# Side-chain changes in a nanobody against a bacterial DUF1905 domain-containing protein

Target, a bacterial DUF1905 domain-containing protein: MRYNLRGKVWIYPGEAAWRFVNVSKQAARDIKENFGDSRRGFGSIPVTVKVGKTIWNTSIFPDSRSGTYLLPLKKEVRVEEGILAGKQLRYALTIRT

Starting nanobody, numbered sequentially like the target: QVQLVETGGGLVQAGGSLRLSCAASGNISSIDVMGWFRQAPGKQRELVAAILRIGATYYADSVKGRFTISRDNTKGSVYLQMNSLKPEDTAVYYCAANQIFSPDGEVDYWGRGTQVTVSS

Folding the sequences together gives this model.
Amino acid sequence: MRYNLRGKVWIYPGEAAWRFVNVSKQAARDIKENFGDSRRGFGSIPVTVKVGKTIWNTSIFPDSRSGTYLLPLKKEVRVEEGILAGKQLRYALTIRT
Amino acid sequence: QVQLVETGGGLVQAGGSLRLSCAASGNISSIDVMGWFRQAPGKQRELVAAILRIGATYYADSVKGRFTISRDNTKGSVYLQMNSLKPEDTAVYYCAANQIFSPDGEVDYWGRGTQVTVSS
Repeated sequence: MRYNLRGKVWIYPGEAAWRFVNVSKQAARDIKENFGDSRRGFGSIPVTVKVGKTIWNTSIFPDSRSGTYLLPLKKEVRVEEGILAGKQLRYALTIRT
Repeated sequence: QVQLVETGGGLVQAGGSLRLSCAASGNISSIDVMGWFRQAPGKQRELVAAILRIGATYYADSVKGRFTISRDNTKGSVYLQMNSLKPEDTAVYYCAANQIFSPDGEVDYWGRGTQVTVSS
């Protein structure tokens, strides 16, 4: 199952190295409903992510405050694709079952 | 490389409260996610609550509103405040940790566990 998404890249205050996007509320609801059995360790869901030419494996993490999932953006991908905090990011998620 | 040690378990009557603590030692700079699992006799281990280094939290539906997870990033400690305890909360509670960028999402480190027993 593939999701084509957009989200604003944000930085956690006090932890300057971390960048995230929130999965949209609509996509998060669909993922919770259809992929609950794909949850791993800390309630995370393993995903393959595509941004531009870069494809990598990671996990999205549930965030009870927003009711969505957080997608962490590691430094290597941010450098390769020119990902900047405060900008919109277009990405594709594929749930790994 | 990382050791997790739980404290704060014990026996408590239904409706009571307990506070669990977990101290991490070793290479704690690699720990991005910490949390608590529990395992009752004859049941599978289940996630109770998790907290990211950045403060984002997750709770299992069975404990929402009753349990609160928190962490102290400078000490490498995570805490679980358990209120309004029920007999079905009886379990061994395990501290757990991993890295946020792990592609498989598996738990990297487990504590030894602490028993929580809630009597009716």

All structures and binding outcomes here were computed, and none was measured in an assay.

## 1. A to W at position 96

With A to W at position 96, the binder likely ranked far below the starting design, which remained the template. A96, in CDR3, had rested against the target's F42. The variant could not be placed reliably on the target, perhaps because tryptophan's bulky rings crowded the space that F42 needed.

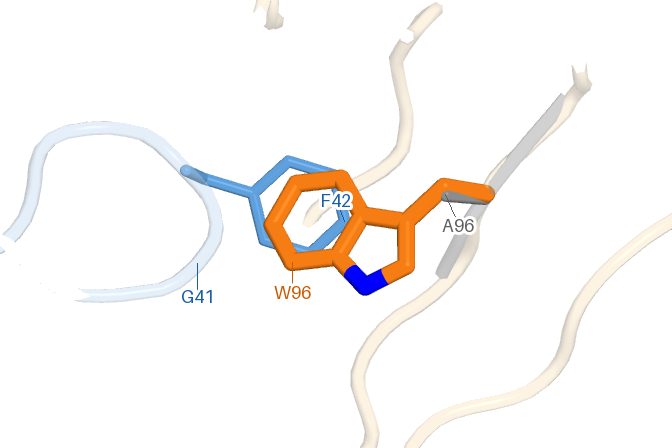
A to W at position 96, laid onto the earlier pose near target G41 and F42, with the old side chain gray, the new one orange and target residues blue. Dashes in these pictures mark polar contacts in a single prediction; the text follows the consensus of the predictions, so the two can differ.

## 2. Y to F at position 59

Changing Y to F at position 59 yielded a binder predicted to match the template, which was kept. In CDR2, Y59 had only grazed the target's S64, while F59 hydrogen-bonded to it through the backbone. Such a bond needs no particular side chain, so the tyrosine hydroxyl seemed dispensable.

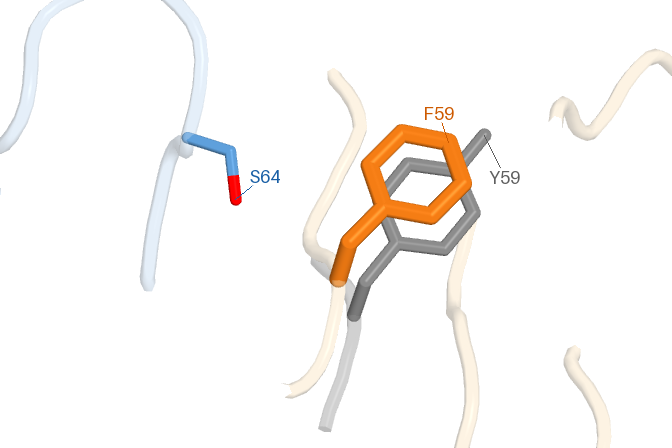
Y to F at position 59, beside target S64.

## 3. A to G at position 96 and I to V at position 100

Predicted affinity with A to G at position 96 and I to V at position 100 stayed about the same, and neither change was adopted. Both shrank CDR3 side chains. G96 hardly reached the target's F42. I100 had touched the target's W18, F20, F61 and P72, whereas V100 kept only F61. The lost contacts apparently mattered little.

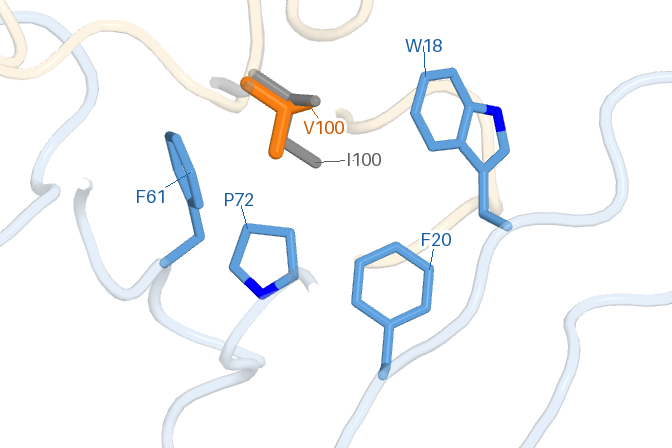
I to V at position 100, with target W18, F20, F61 and P72.

## 4. Y to N at position 58

With Y to N at position 58, the predicted interaction benefited, and this variant became the template. N58, in CDR2, preserved the tyrosine's contact with the target's P62 and added a hydrogen bond to the backbone of target F42. The short amide probably suited that backbone better than a long aromatic side chain. Nearby, the binder's A56 met target D63, while its I54 lost a backbone hydrogen bond to target Y12.

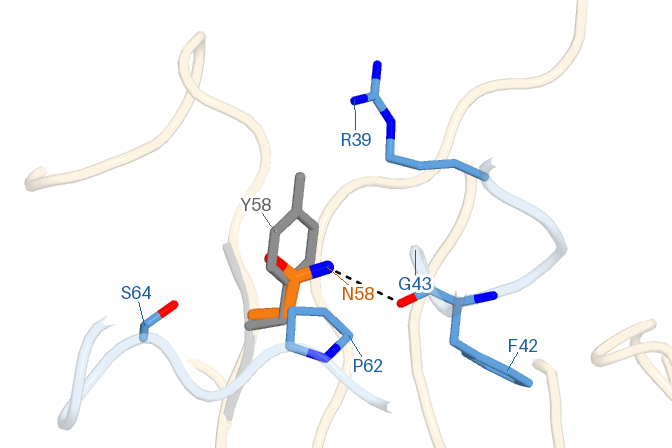
Y to N at position 58, with target F42, G43, P62 and S64.

## 5. N to Q at position 98

With N to Q at position 98, the binder likely ranked alongside the template, which stayed in place. Both amides lay against the target's F42. The longer side chain came with a contact between the binder's V107 and target G41, but no evident advantage.

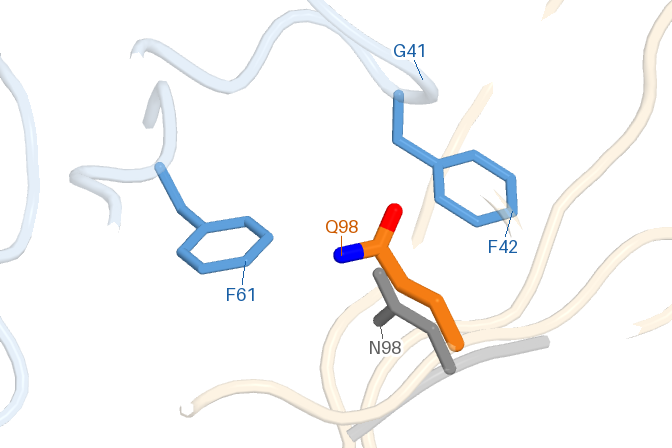
N to Q at position 98, near target G41, F42 and F61.

## 6. D to S at position 104

Changing D to S at position 104 gave a binder computed to be equivalent to the template, and it was set aside. D104, in CDR3, had merely brushed the target's R40, P46, S59 and R96, and serine did the same except at R96. Despite the nearby arginines, the negative charge seemed to contribute little.

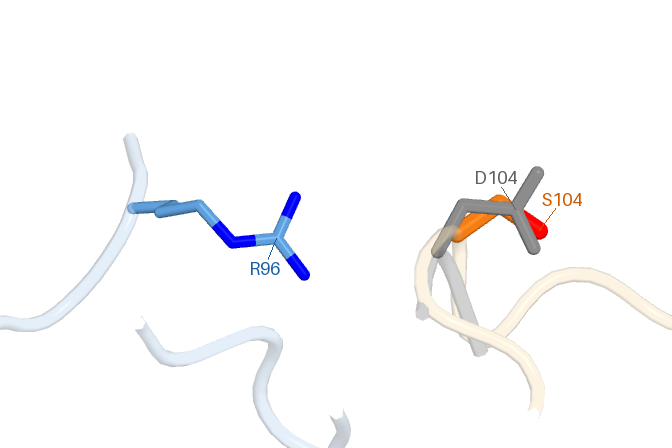
D to S at position 104, near target R96.

## 7. I to F at position 100

Predicted affinity for I to F at position 100 was essentially unchanged, and so was the template. Phenylalanine might seem a natural partner for the target's W18, F20, F61 and P72, yet it held none of isoleucine's contacts with them. The binder's F101 gained target F20 and lost K74, possibly compensating in part.

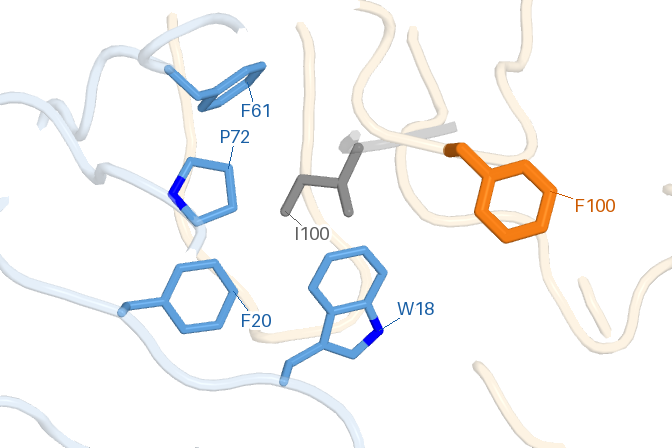
I to F at position 100, with target W18, F20, F61 and P72.

## 8. D to S at position 32

The modelled interaction suffered with D to S at position 32, so aspartate was retained. In CDR1, serine sat more closely against the target's W18 than aspartate had. In CDR3, I100 lost target P72, and F101 traded target K74 for F20 and F61. These contacts did not clearly explain the decline.

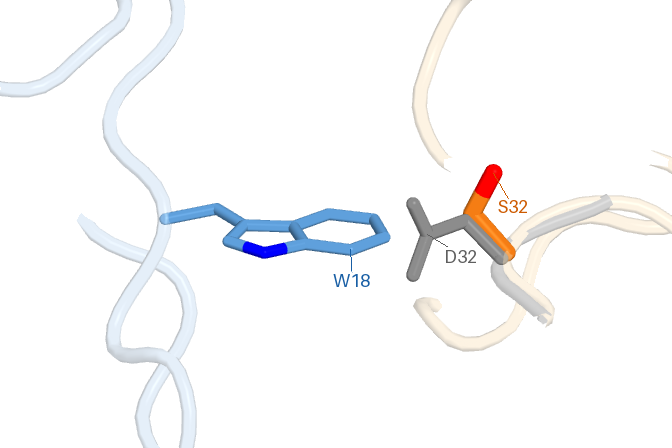
D to S at position 32, beside target W18.

## 9. F to W at position 101

With F to W at position 101, the binder likely ranked level with the template, and the change was dropped. The larger ring system kept the target's P72 and K74 and also reached W18. The binder's Y59 and P103 gained backbone hydrogen bonds to target S64 and S59, respectively. The site seemed to have room for tryptophan, though the added contacts brought no predicted gain.

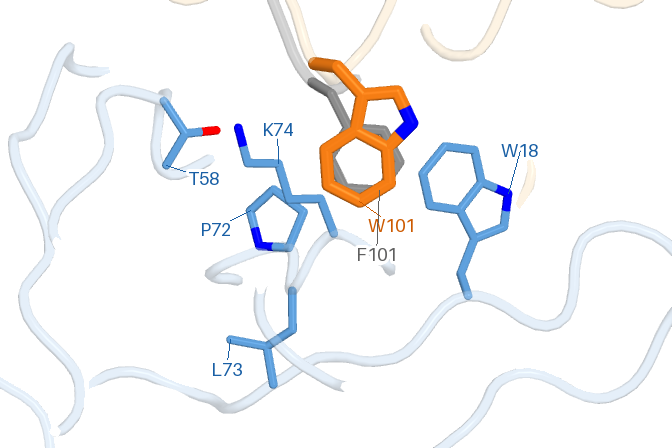
F to W at position 101, with target W18, P72 and K74.

## 10. G to I at position 35

Changing G to I at position 35 yielded a binder predicted to be much looser than the template, and glycine stayed. G35, in CDR1, had lain just within reach of the target's F42. Isoleucine found no lasting contact, and the binder's V33, A50 and N58 all lost their hold on F42. The branched side chain probably filled space that the target's ring had occupied.

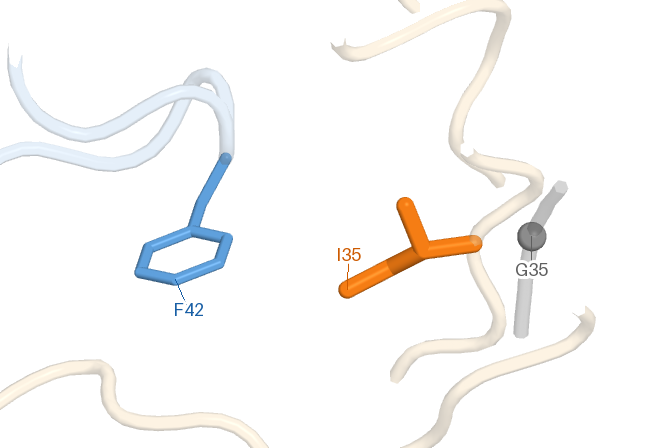
G to I at position 35, near target F42.

## 11. I to D at position 100

Predicted affinity for I to D at position 100 went up, making this variant the new template. Aspartate gave up isoleucine's hydrophobic contacts and only skimmed the target's W18. The binder's F101 left target K74 and gained F20 and F61, while its P103 formed a backbone hydrogen bond to target S59.

A side chain that prefers water may have let CDR3 settle with F101 in the aromatic patch. Similar F101 shifts had brought no benefit in steps 7 and 8, however, so that movement was not a complete explanation.

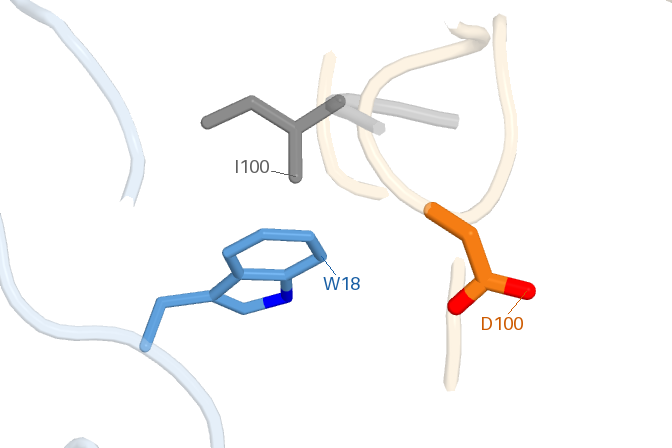
I to D at position 100 near target W18, with the old binder laid onto the new pose.

## 12. L to R at position 52 and F to Y at position 101

With L to R at position 52 and F to Y at position 101, the predicted interaction suffered badly, and the template stood. In CDR2, R52 still touched the target's F61, as did the binder's A56 now. Y101 kept target W18 but lost F20, F61 and P72. Either the new charge or the new hydroxyl could have been unwelcome on this hydrophobic surface.

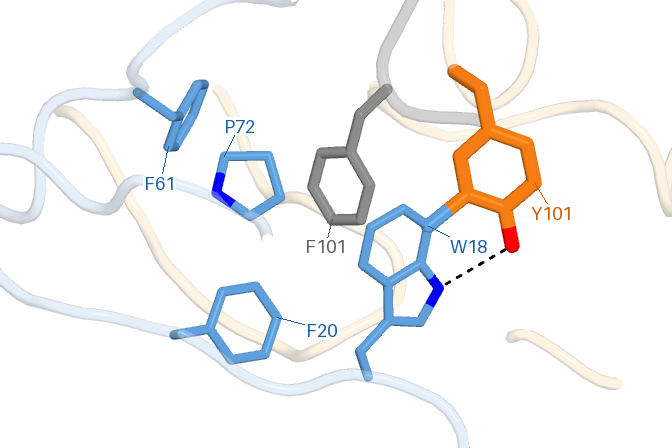
F to Y at position 101, with target W18, F20, F61 and P72.

## 13. G to K at position 105 and E to I at position 106

With G to K at position 105 and E to I at position 106, the binder likely ranked below the template, and both were discarded. These CDR3 changes removed G105's hydrogen bond to target G41, made between the two backbones, and E106's salt bridge with target R40. K105 found no stable partner, and I106 only grazed G41. The binder's P103 moved against target T58 and S59 but lost its backbone bond to R96. Lost glycine flexibility or a less favorable charge could each have contributed.

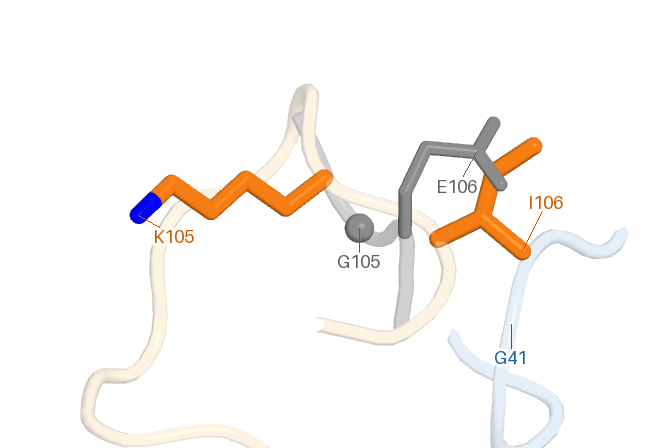
G to K at position 105 and E to I at position 106 near target G41, with the old binder laid onto the new pose.

## 14. L to D at position 52 and V to I at position 107

Changing L to D at position 52 and V to I at position 107 gave a far looser binder in the prediction, so the template was kept. I107, in CDR3, added target G41 to valine's contact with F42. D52 abandoned target F61 for a hydrogen bond to Y12 and a salt bridge with R65, and the binder's R53 also met Y12.

Meanwhile, the binder's V33, I54 and T57 lost contacts with target F61, F20 and S64, respectively. The charge at 52 may have displaced CDR2, although neither change was tested alone.

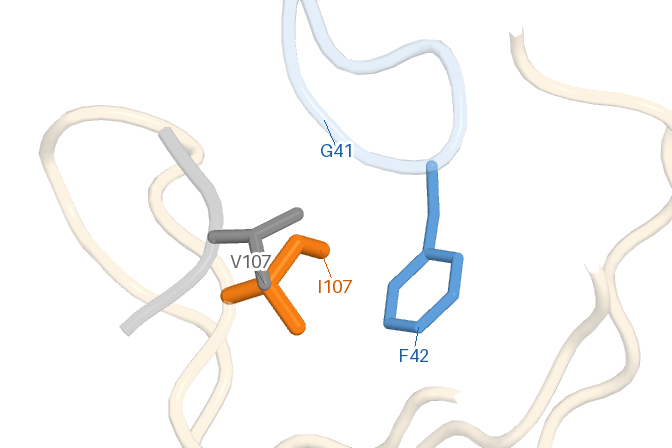
V to I at position 107, beside target G41 and F42.

## 15. G to D at position 35 and D to N at position 104

Predicted affinity with G to D at position 35 and D to N at position 104 fell sharply, and neither was carried forward. Both original residues had touched the target only lightly, yet the variant had no dependable bound arrangement. Since position 104 had tolerated serine and position 35 had not tolerated isoleucine, bulk and charge beside target F42 were the likelier cause.

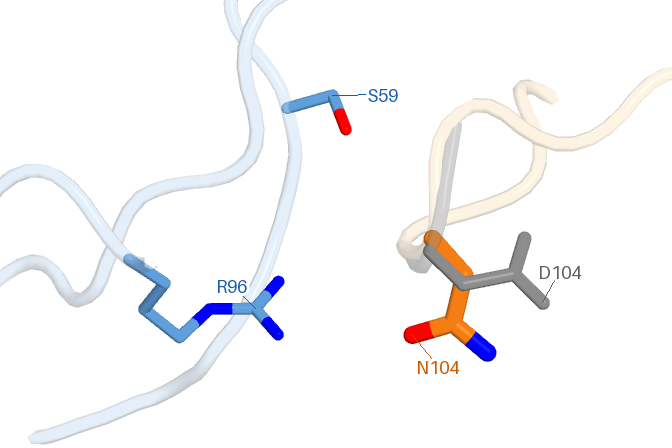
D to N at position 104, near target S59 and R96.

## 16. I to P at position 54 and N to Q at position 98

With I to P at position 54 and N to Q at position 98, the predicted interaction benefited, and both were adopted. P54, in CDR2, kept isoleucine's contacts with the target's W10, Y12 and F20, while Q98 reached F61 as well as F42. The binder's A56 gained target L70, its P103 gained T58, and its S102 formed a backbone hydrogen bond to S59.

Proline may have stiffened the loop while offering a compact ring to the aromatic residues. Q98 alone had been neutral in step 5, but on an earlier template, so the credit could not be divided.

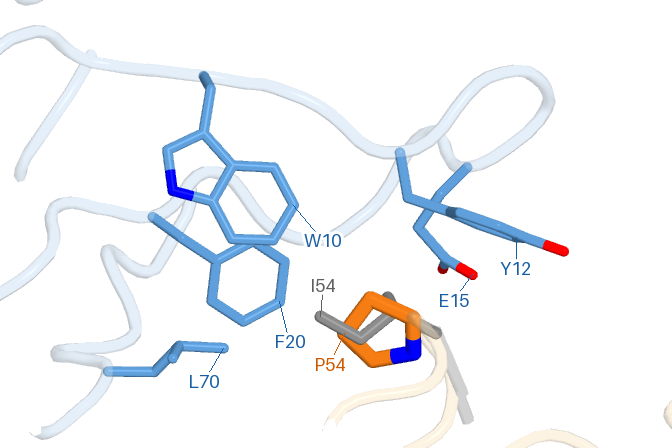
I to P at position 54, with target W10, Y12, E15, F20 and L70.

## What the target wants from a binder

The best design carried P54, N58, Q98 and D100, and was predicted to bind far better than the start, with a confidently modelled interface.

Final nanobody: QVQLVETGGGLVQAGGSLRLSCAASGNISSIDVMGWFRQAPGKQRELVAAILRPGATNYADSVKGRFTISRDNTKGSVYLQMNSLKPEDTAVYYCAAQQDFSPDGEVDYWGRGTQVTVSS

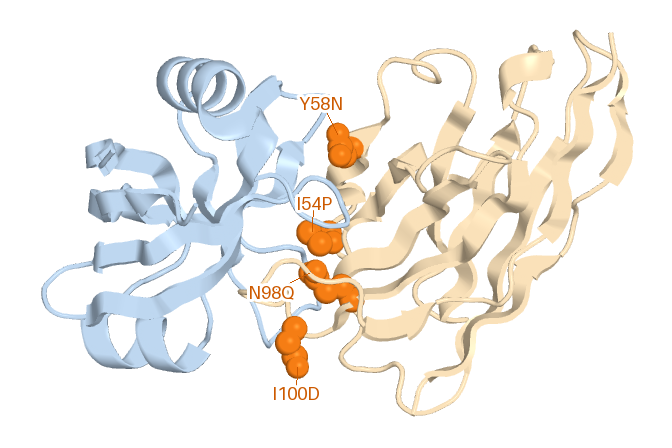
The final complex, with the target pale blue, the binder pale orange and side chains that differ from the start as orange spheres.

The predictions favored a pocket for the target's F42, lined by the binder's V33, F37, L47, A50, A96, Q98 and V107. They favored glycine at 35 and a small residue at 96, apparently to leave room for the ring, and a short amide at 58 to bond with F42's backbone.

Across the target's aromatic surface, they favored nonpolar side chains: the binder's L52 against F61 and L70, P54 against W10, Y12 and F20, and F101 against W18, F20, F61 and P72. Aspartate was preferred over the hydrophobic residues tried at 100, and over serine at 32, where it finally hydrogen-bonded to target W18.

Polar contacts completed the modelled interface. The binder's R53 formed a salt bridge with target E15, and backbone hydrogen bonds linked its T57 and Y59 to target S64, its S102 and P103 to S59, its P103 to R96, and its G105 to G41.

The predictions argued most clearly against bulk at binder positions 35 and 96. Less certainly, since these changes came in pairs, they disfavored charge at 52, tyrosine at 101, and replacing G105 and E106.